Nanobody variants against a DUF1870 family protein

A valine on a β-strand, its backbone available for hydrogen bonding, was the most distinctive residue of the site on this target, a DUF1870 family protein from Actinomycetaceae (possibly one domain of it). Nearby lay a glutamate-rich helix and a short stretch carrying a proline and an arginine. All structures and effects on binding were computed, not measured, and reflect how a structure prediction model rated the interface.

Target: MRSDLNISLTLRSYREALGLTQDEASRYVGVKQATWSRWEGGKSHPQDPNGVIDDLEDIMNFRDEILDELCEVVEHKSAVLGDPTVTLVTYPTDEAFHAANPRAREKNIPSAIHRSAAAICAHLASEDRGITVRLVE

Starting nanobody: EVQLQESGGGLVQAGGSLRLSCAASGRPVSRIKMGWFRQAPGKEREFVAEISGKDGRTYYADSVKGRFTISRDNAKNTVYLQMNSLKPEDTAVYYCAAADLDNGGYAYWGQGTQVTVSS

This is the structural model for those sequences.
């Protein structure tokens, strides 16, 4: 499963792909930021590295769900409403995100995940459909 | 803008069943995320069930999983919540909700319908 896994590189790479700060990733898995920093630096290792990876994969799956929702919004606005440039409104804070997204609140997903999904959606809309997407707060 | 109207609430004995309806008007919600929430007296509004706009995937709170089913009839612009094996703990005002077109978060809410489960 993971006998040759570089856990420090894997955690850093997954966190960065998700757009999370070390503080956000550490809070999600329930450790201090300093502990997470030591994990990424190879100065210590998680007791349950597969569990930490599973937690990051859960966030990644949640991000993918948001991405699907936003892509549907963009397609709807472009095709049905005739918008030449589609606007997606992002959340500036976790509080705003959680107030409108109770599943994100339940799982304590940072608002950075919605912004990450929005950026990916904007890229895919341009690449696949030629739709211009603007991100706003 | 979209308006949501819940119906189908009432009084039911524990172990019974009830089906809630949420009729949407103002615009189609056929490809829009829709959900059911509930609020018991003195508690915060809590998530119950959600149906995805894209492919109809469904999600449920742990407390109702296996007992409640969310579904959608696009021809009627209506979302349903089938509630089976009801418990007194399910007593609450049930609200229908719809996502907006700005960021996909829930922004439109119905007035709610009361469900009371007697022991």
């Amino acid at each position: 499963m993971r006998s040759d896994l570089n856990i420090s590189l894997t955690l850093r790479s997954y966190r960065e792909a998700l757009g999370l700060t070390q503080d956000e990733a550490s809070r999600y898995v329930g450790v201090k930021q300093a502990t997470w920093s030591r994990w990424e630096g190879g100065k210590s290792h998680p007791q349950d590295p597969n569990g930490v990876i599973d937690d990051l994969e859960d966030i990644m799956n949640f991000r993918d769900e948001i991405l699907d929702e936003l892509c549907e919004v963009v397609e709807h606005k472009s095709a049905v409403l005739g918008d030449p440039t589609v606007t997606l409104v992002t959340y500036p804070t976790d509080e705003a995100f959680h107030a409108a997204n109770p599943r994100a609140r339940e799982k304590n997903i940072p608002s950075a995940i919605h912004r990450s999904a929005a950026a990916i959606c904007a890229h895919l809309a341009s690449e696949d459909r030629g739709i211009t997407v603007r991100l706003v707060e | 803008e979209v308006q949501l109207q819940e119906s189908g609430g009432g009084l039911v004995q524990a172990g019974g069943s009830l089906r809630l309806s949420c009729a949407a008007s103002g615009r189609p919600v056929s490809r829009i995320k829709m959900g059911w929430f509930r609020q018991a007296p003195g508690k915060e509004r809590e998530f119950v069930a959600e149906i995805s706009g894209k492919d109809g995937r469904t999600y449920y709170a742990d407390s109702v999983k296996g007992r409640f089913t969310i579904s959608r009839d696009n021809a009627k612009n209506t979302v349903y919540l089938q509630m089976n094996s009801l418990k007194p703990e399910d007593t609450a005002v049930y609200y229908c909700a719809a996502a907006d077109l700005d960021n996909g978060g829930y922004a439109y809410w119905g007035q709610g319908t009361q469900v009371t489960v007697s022991s």

Numbering is sequential along each chain and follows no antibody scheme. Every swap was in the nanobody, and each mutant was made from and compared with the template, the best design so far.

1. M34I/N103T changed a CDR1 residue with no steady target contact and a CDR3 residue with several. N103 had packed against target V89 and Y91 and hydrogen-bonded to Y91 and, through backbone, to H114. The mutant was predicted to bind far worse. The model could not place it confidently, and the two swaps could not be judged separately from this result.

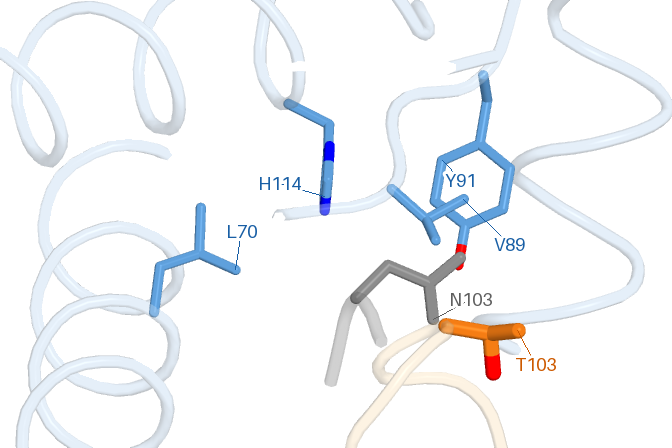
N103T beside target L70, V89, Y91 and H114, with the old side chain gray, the new one orange and target residues blue. Only one of the repeated predictions is pictured each time, with dashes for its possible hydrogen bonds; some don't hold up in repeat predictions, and the text doesn't count them.

2. E50D/Y59P altered CDR2. E50 had formed a salt bridge with target R103 while lying near the like-charged E69, and Y59 had hydrogen-bonded to target E65 and rested against E65 and R103. By the model, this mutant was much less likely to bind. No reliable pose emerged. The shorter aspartate may have fallen short of the arginine, or proline may have distorted the backbone while removing the aromatic ring.

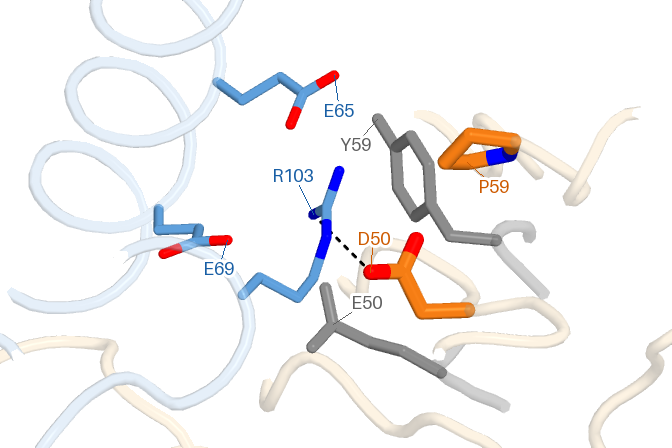
E50D/Y59P with target E65, E69 and R103.

3. N103F/G104N enlarged neighbouring CDR3 residues. N103 had sat against target V89, Y91 and H114, while G104 had grazed target E69, L70, V73 and N101. A far weaker binder was expected. Its placement was uncertain, but crowding was a plausible cause, since both swaps added bulk where the loop already lay close to the target.

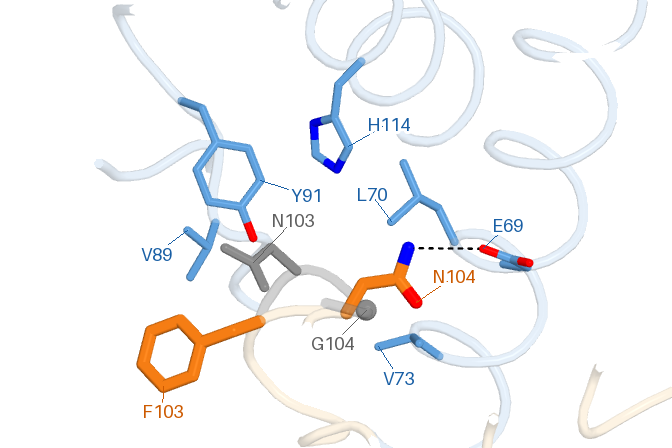
N103F/G104N with target E69, L70, V73, V89, Y91 and H114.

4. N103T alone put a shorter, branched polar residue in place of the asparagine that met target V89, Y91 and H114. It was far inferior by the score, with no dependable pose. This swap was therefore enough to account for the first mutant's result. Threonine can still hydrogen-bond, so this template seemed sensitive to the exact shape at that position.

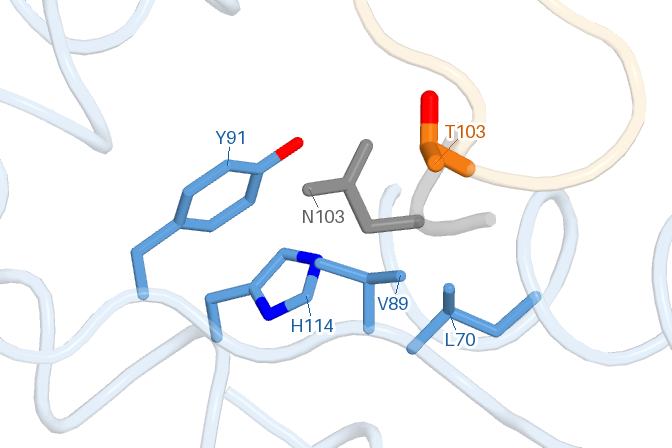
N103T with target L70, V89, Y91 and H114.

5. R31T/N103I replaced the CDR1 arginine that packed against and salt-bridged target E72, along with the asparagine hydrogen-bonded to target Y91. The pair was predicted to bind worse, and the model settled on no clear arrangement. Isoleucine has no polar side-chain group to offer Y91, although the lost charge could also have contributed.

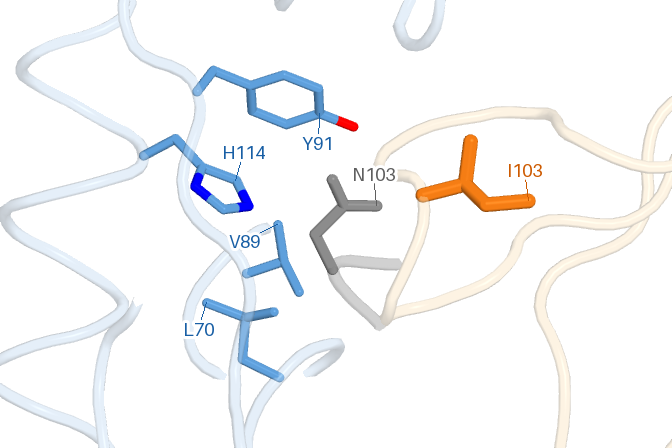
N103I with target L70, V89, Y91 and H114, the mutant laid onto the earlier design's pose.

6. N103Q kept the amide of the residue lying against target V89 and Y91 but extended it by a methylene. The model rated binding much less likely and found no trustworthy pose. Having the same functional group was evidently insufficient, perhaps because the longer side chain no longer fitted.

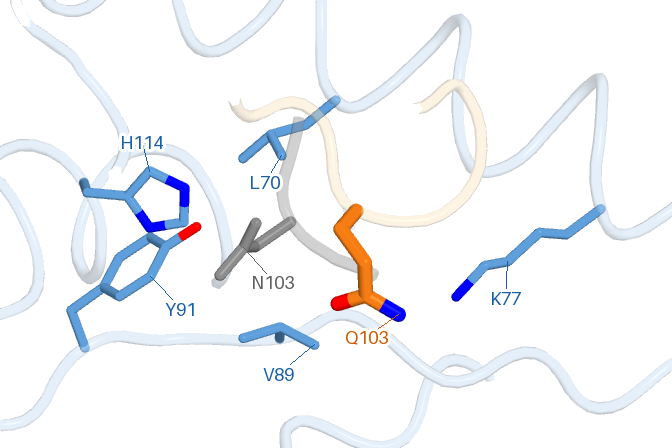
N103Q with target L70, K77, V89, Y91 and H114.

7. Y106R exchanged a CDR3 tyrosine that lay against target P102 and shared a backbone-to-backbone hydrogen bond with target A100. This was expected to be a much weaker binder. It could not be docked with confidence. Aromatic rings stack well on proline, and a flexible, charged arginine was probably a poor substitute for that flat surface.

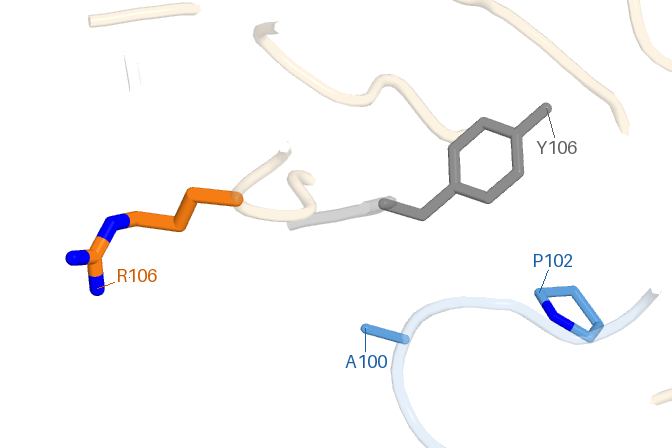
Y106R with target A100 and P102, the mutant laid onto the earlier design's pose.

8. R31T by itself removed the arginine paired with target E72. Predicted binding was about the same, and the template was retained. T31 packed against target H76. Nanobody K54 gave up its packing and salt bridge with target D68 for a backbone hydrogen bond to E72, and N103 gained a hydrogen bond to the backbone of target V89. The R31 salt bridge thus seemed replaceable, pointing to N103I as the likelier problem in mutant 5.

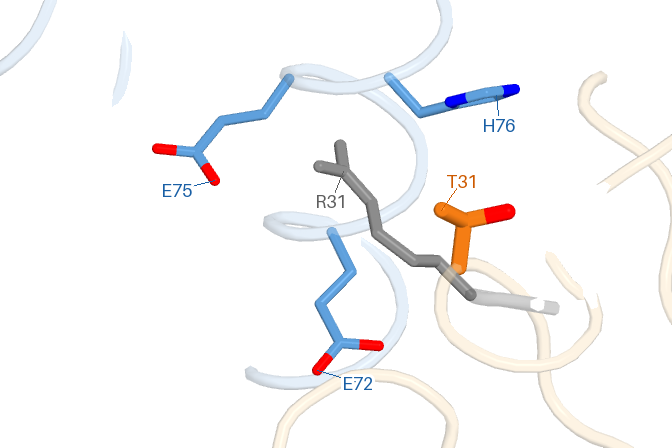
R31T with target E72, E75 and H76.

9. A99P changed a residue at the base of CDR3 that had no steady contact with the target. It was predicted to bind far better and became the template. P99 made no steady contact either, but nanobody P28 now packed against target H76 and I32 against E72, while K54 left target D68. The effect was presumably indirect: proline restricts the backbone and may have held CDR3 in a shape suited to the site.

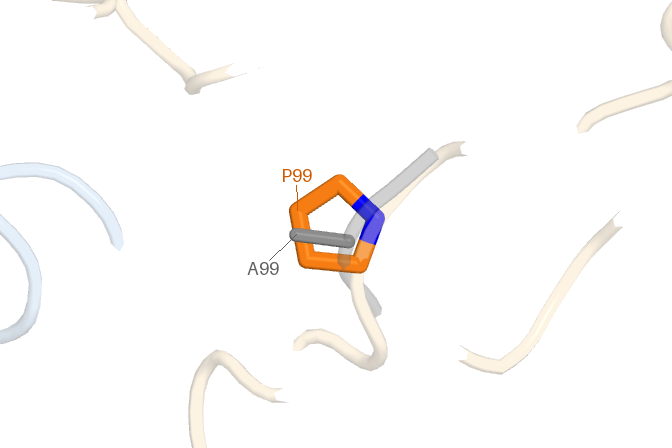
A99P, with no target residue close enough to be drawn.

10. N103T was applied to the template containing P99, where the asparagine still contacted target V89, Y91 and H114. By the score it was about level, and the swap was not carried forward. T103 reproduced the packing and both hydrogen bonds. The contrast with mutant 4 suggested that P99 had made the loop tolerant of threonine.

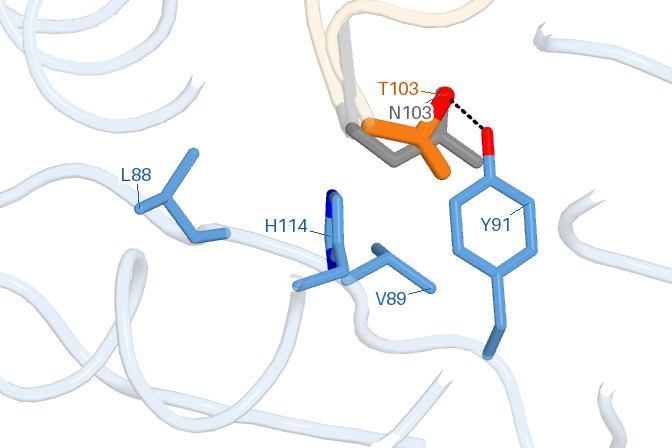
N103T with target L88, V89, Y91 and H114.

11. Y106K put lysine in place of the tyrosine that covered target P102 and bonded through its backbone to target A100. Binding was far less likely, by the model, and no pose was convincing. Lysine and arginine both keep the backbone groups needed for that bond, so their shared result suggested that the ring mattered or that positive charge was unwelcome here.

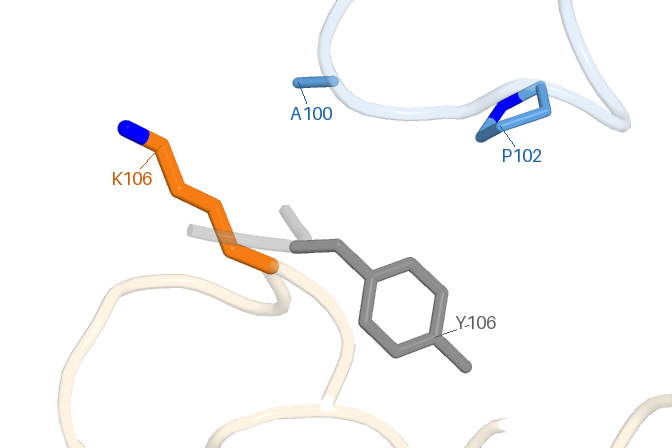
Y106K with target A100 and P102.

12. R57I/L101I changed a CDR2 arginine that by now only brushed target E65, and a CDR3 leucine that packed against target V73 and H76 with a backbone hydrogen bond to K77. The mutant was expected to bind about as well as the template, which stayed. I57 had no steady contact, and I101 only skimmed target V73, H76, K77 and L81. Nanobody P28 and I32 lost their packing, but R27 and R31 engaged target E72 and K33 hydrogen-bonded to target N101. These gains may have offset the losses.

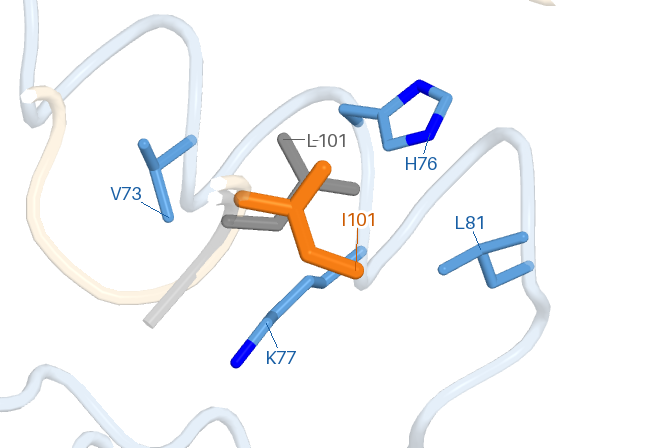
L101I with target V73, H76, K77 and L81.

13. N103D turned the amide beside target V89, Y91 and H114 into a carboxylate of nearly the same shape. The prediction was for much worse binding, without a credible pose. Since this template had accepted threonine, the likely difficulty was placing a negative charge against a largely nonpolar patch.

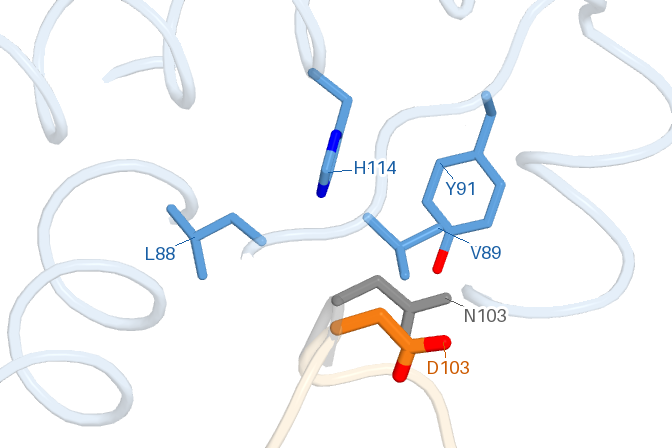
N103D with target L88, V89, Y91 and H114.

14. D100S/N103T replaced a CDR3 aspartate with no steady target contact and the asparagine lying against target V89, Y91 and H114. The pair was superior by the score and became the template, retaining P99. S100 lightly touched target V73, and T103 preserved the asparagine's contacts. Nanobody R31 gained packing on target E72 and K33 a hydrogen bond to target N101, while I32 lost E72 and V73. Because N103T alone had been neutral in mutant 10, the gain probably came from D100S or the combination, perhaps by removing negative charge near the acidic helix.

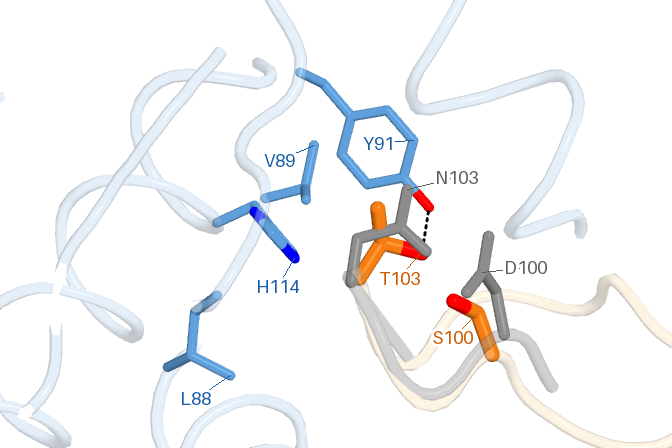
D100S/N103T with target L88, V89, Y91 and H114.

15. Y59R replaced the CDR2 tyrosine that rested against target R103. A much weaker binder was expected. R59 made no steady contact and the pose shifted: nanobody P28 met target V80 and L81, and S30 formed a backbone hydrogen bond with H76. Meanwhile R31 lost target E72, K33 lost its bond to target N101, and framework F37 came off target P102. An aromatic ring suits a neighbouring arginine, so its loss, possibly compounded by charge repulsion, may have dislodged this side of the interface.

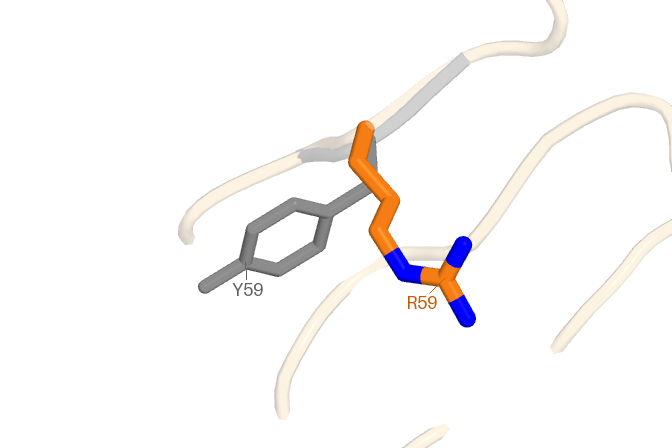
Y59R, with the old binder laid onto the new pose and no target residue close enough to be drawn.

16. S100K/D102E lengthened two CDR3 side chains. S100 had just reached target V73, while D102 had salt-bridged target K77, packed against V89 and shared a backbone-to-backbone hydrogen bond with it. The mutant was far inferior by the score and had no well-defined pose. Lysine may have been too bulky, or glutamate may have upset the geometry between K77 and V89. Neither swap was tried alone.

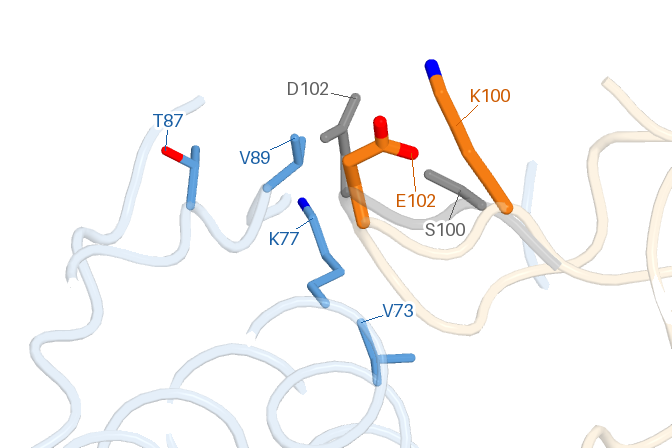
S100K/D102E with target V73, K77, T87 and V89.

17. K33P/T103N altered CDR1 and restored the original asparagine in CDR3. K33 had packed against and salt-bridged target E69 and hydrogen-bonded to target N101, and T103 had contacted target V89, Y91 and H114. The model judged the mutant much less likely to bind and could not position it reliably. Asparagine had made those same contacts earlier, so K33P, which removed a charge and constrained the backbone, was the likelier cause, though it was not isolated.

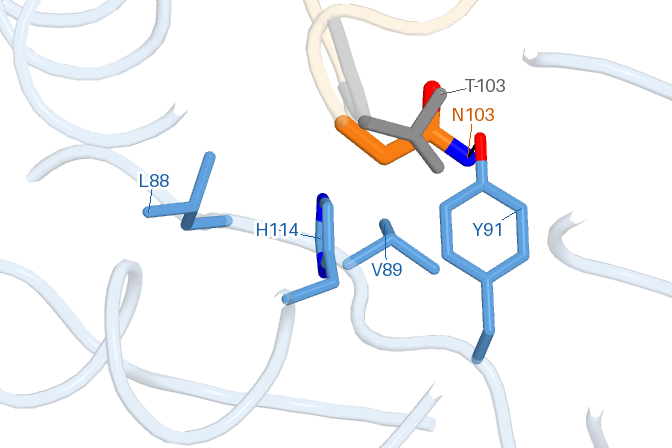
T103N with target L88, V89, Y91 and H114.

The best design overall was mutant 14, carrying A99P/D100S/N103T. It had a confidently modelled interface and was predicted to bind far better than the starting nanobody.

Final nanobody: EVQLQESGGGLVQAGGSLRLSCAASGRPVSRIKMGWFRQAPGKEREFVAEISGKDGRTYYADSVKGRFTISRDNAKNTVYLQMNSLKPEDTAVYYCAAPSLDTGGYAYWGQGTQVTVSS

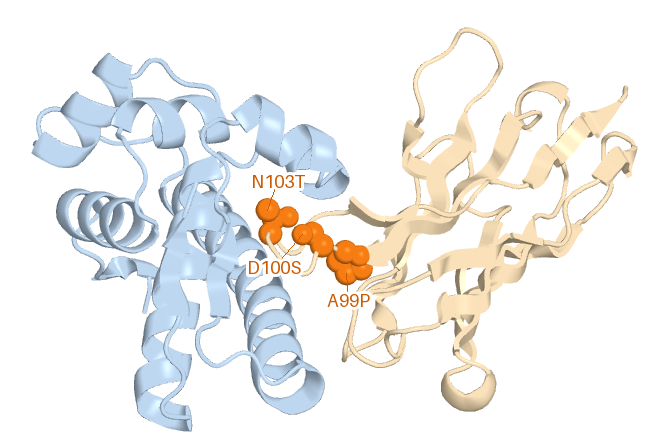
The final complex, with the target pale blue, the nanobody pale orange and the side chains that differ from the start as orange spheres.

The predictions favored a CDR3 that met the target strand closely. Nanobody D102 paired with the backbone of target V89 and salt-bridged K77. Position 103 suited a small, neutral polar residue against target V89 and Y91: asparagine, or threonine once P99 was present. Behind these contacts, the model preferred proline at 99 and, alongside T103, serine over aspartate at 100.

Aromatic residues carried the other side of the modelled interface, with nanobody Y106, F37 and F47 against target P102 and Y59 against target R103. Complementary charges accompanied them, nanobody K33 pairing with target E69 and E50 with target R103, though those two positions were changed only in double mutants. Nanobody positions 31, 57 and 101 accepted the replacements tried.

The predictions argued against glutamine or aspartate at nanobody position 103 and against trading Y59 or Y106 for a positively charged residue. With less certainty, because the swaps came in pairs, they also disfavored hydrophobic residues at 103, larger side chains at 100, 102 and 104, a shorter acid at 50, and proline at 33 or 59.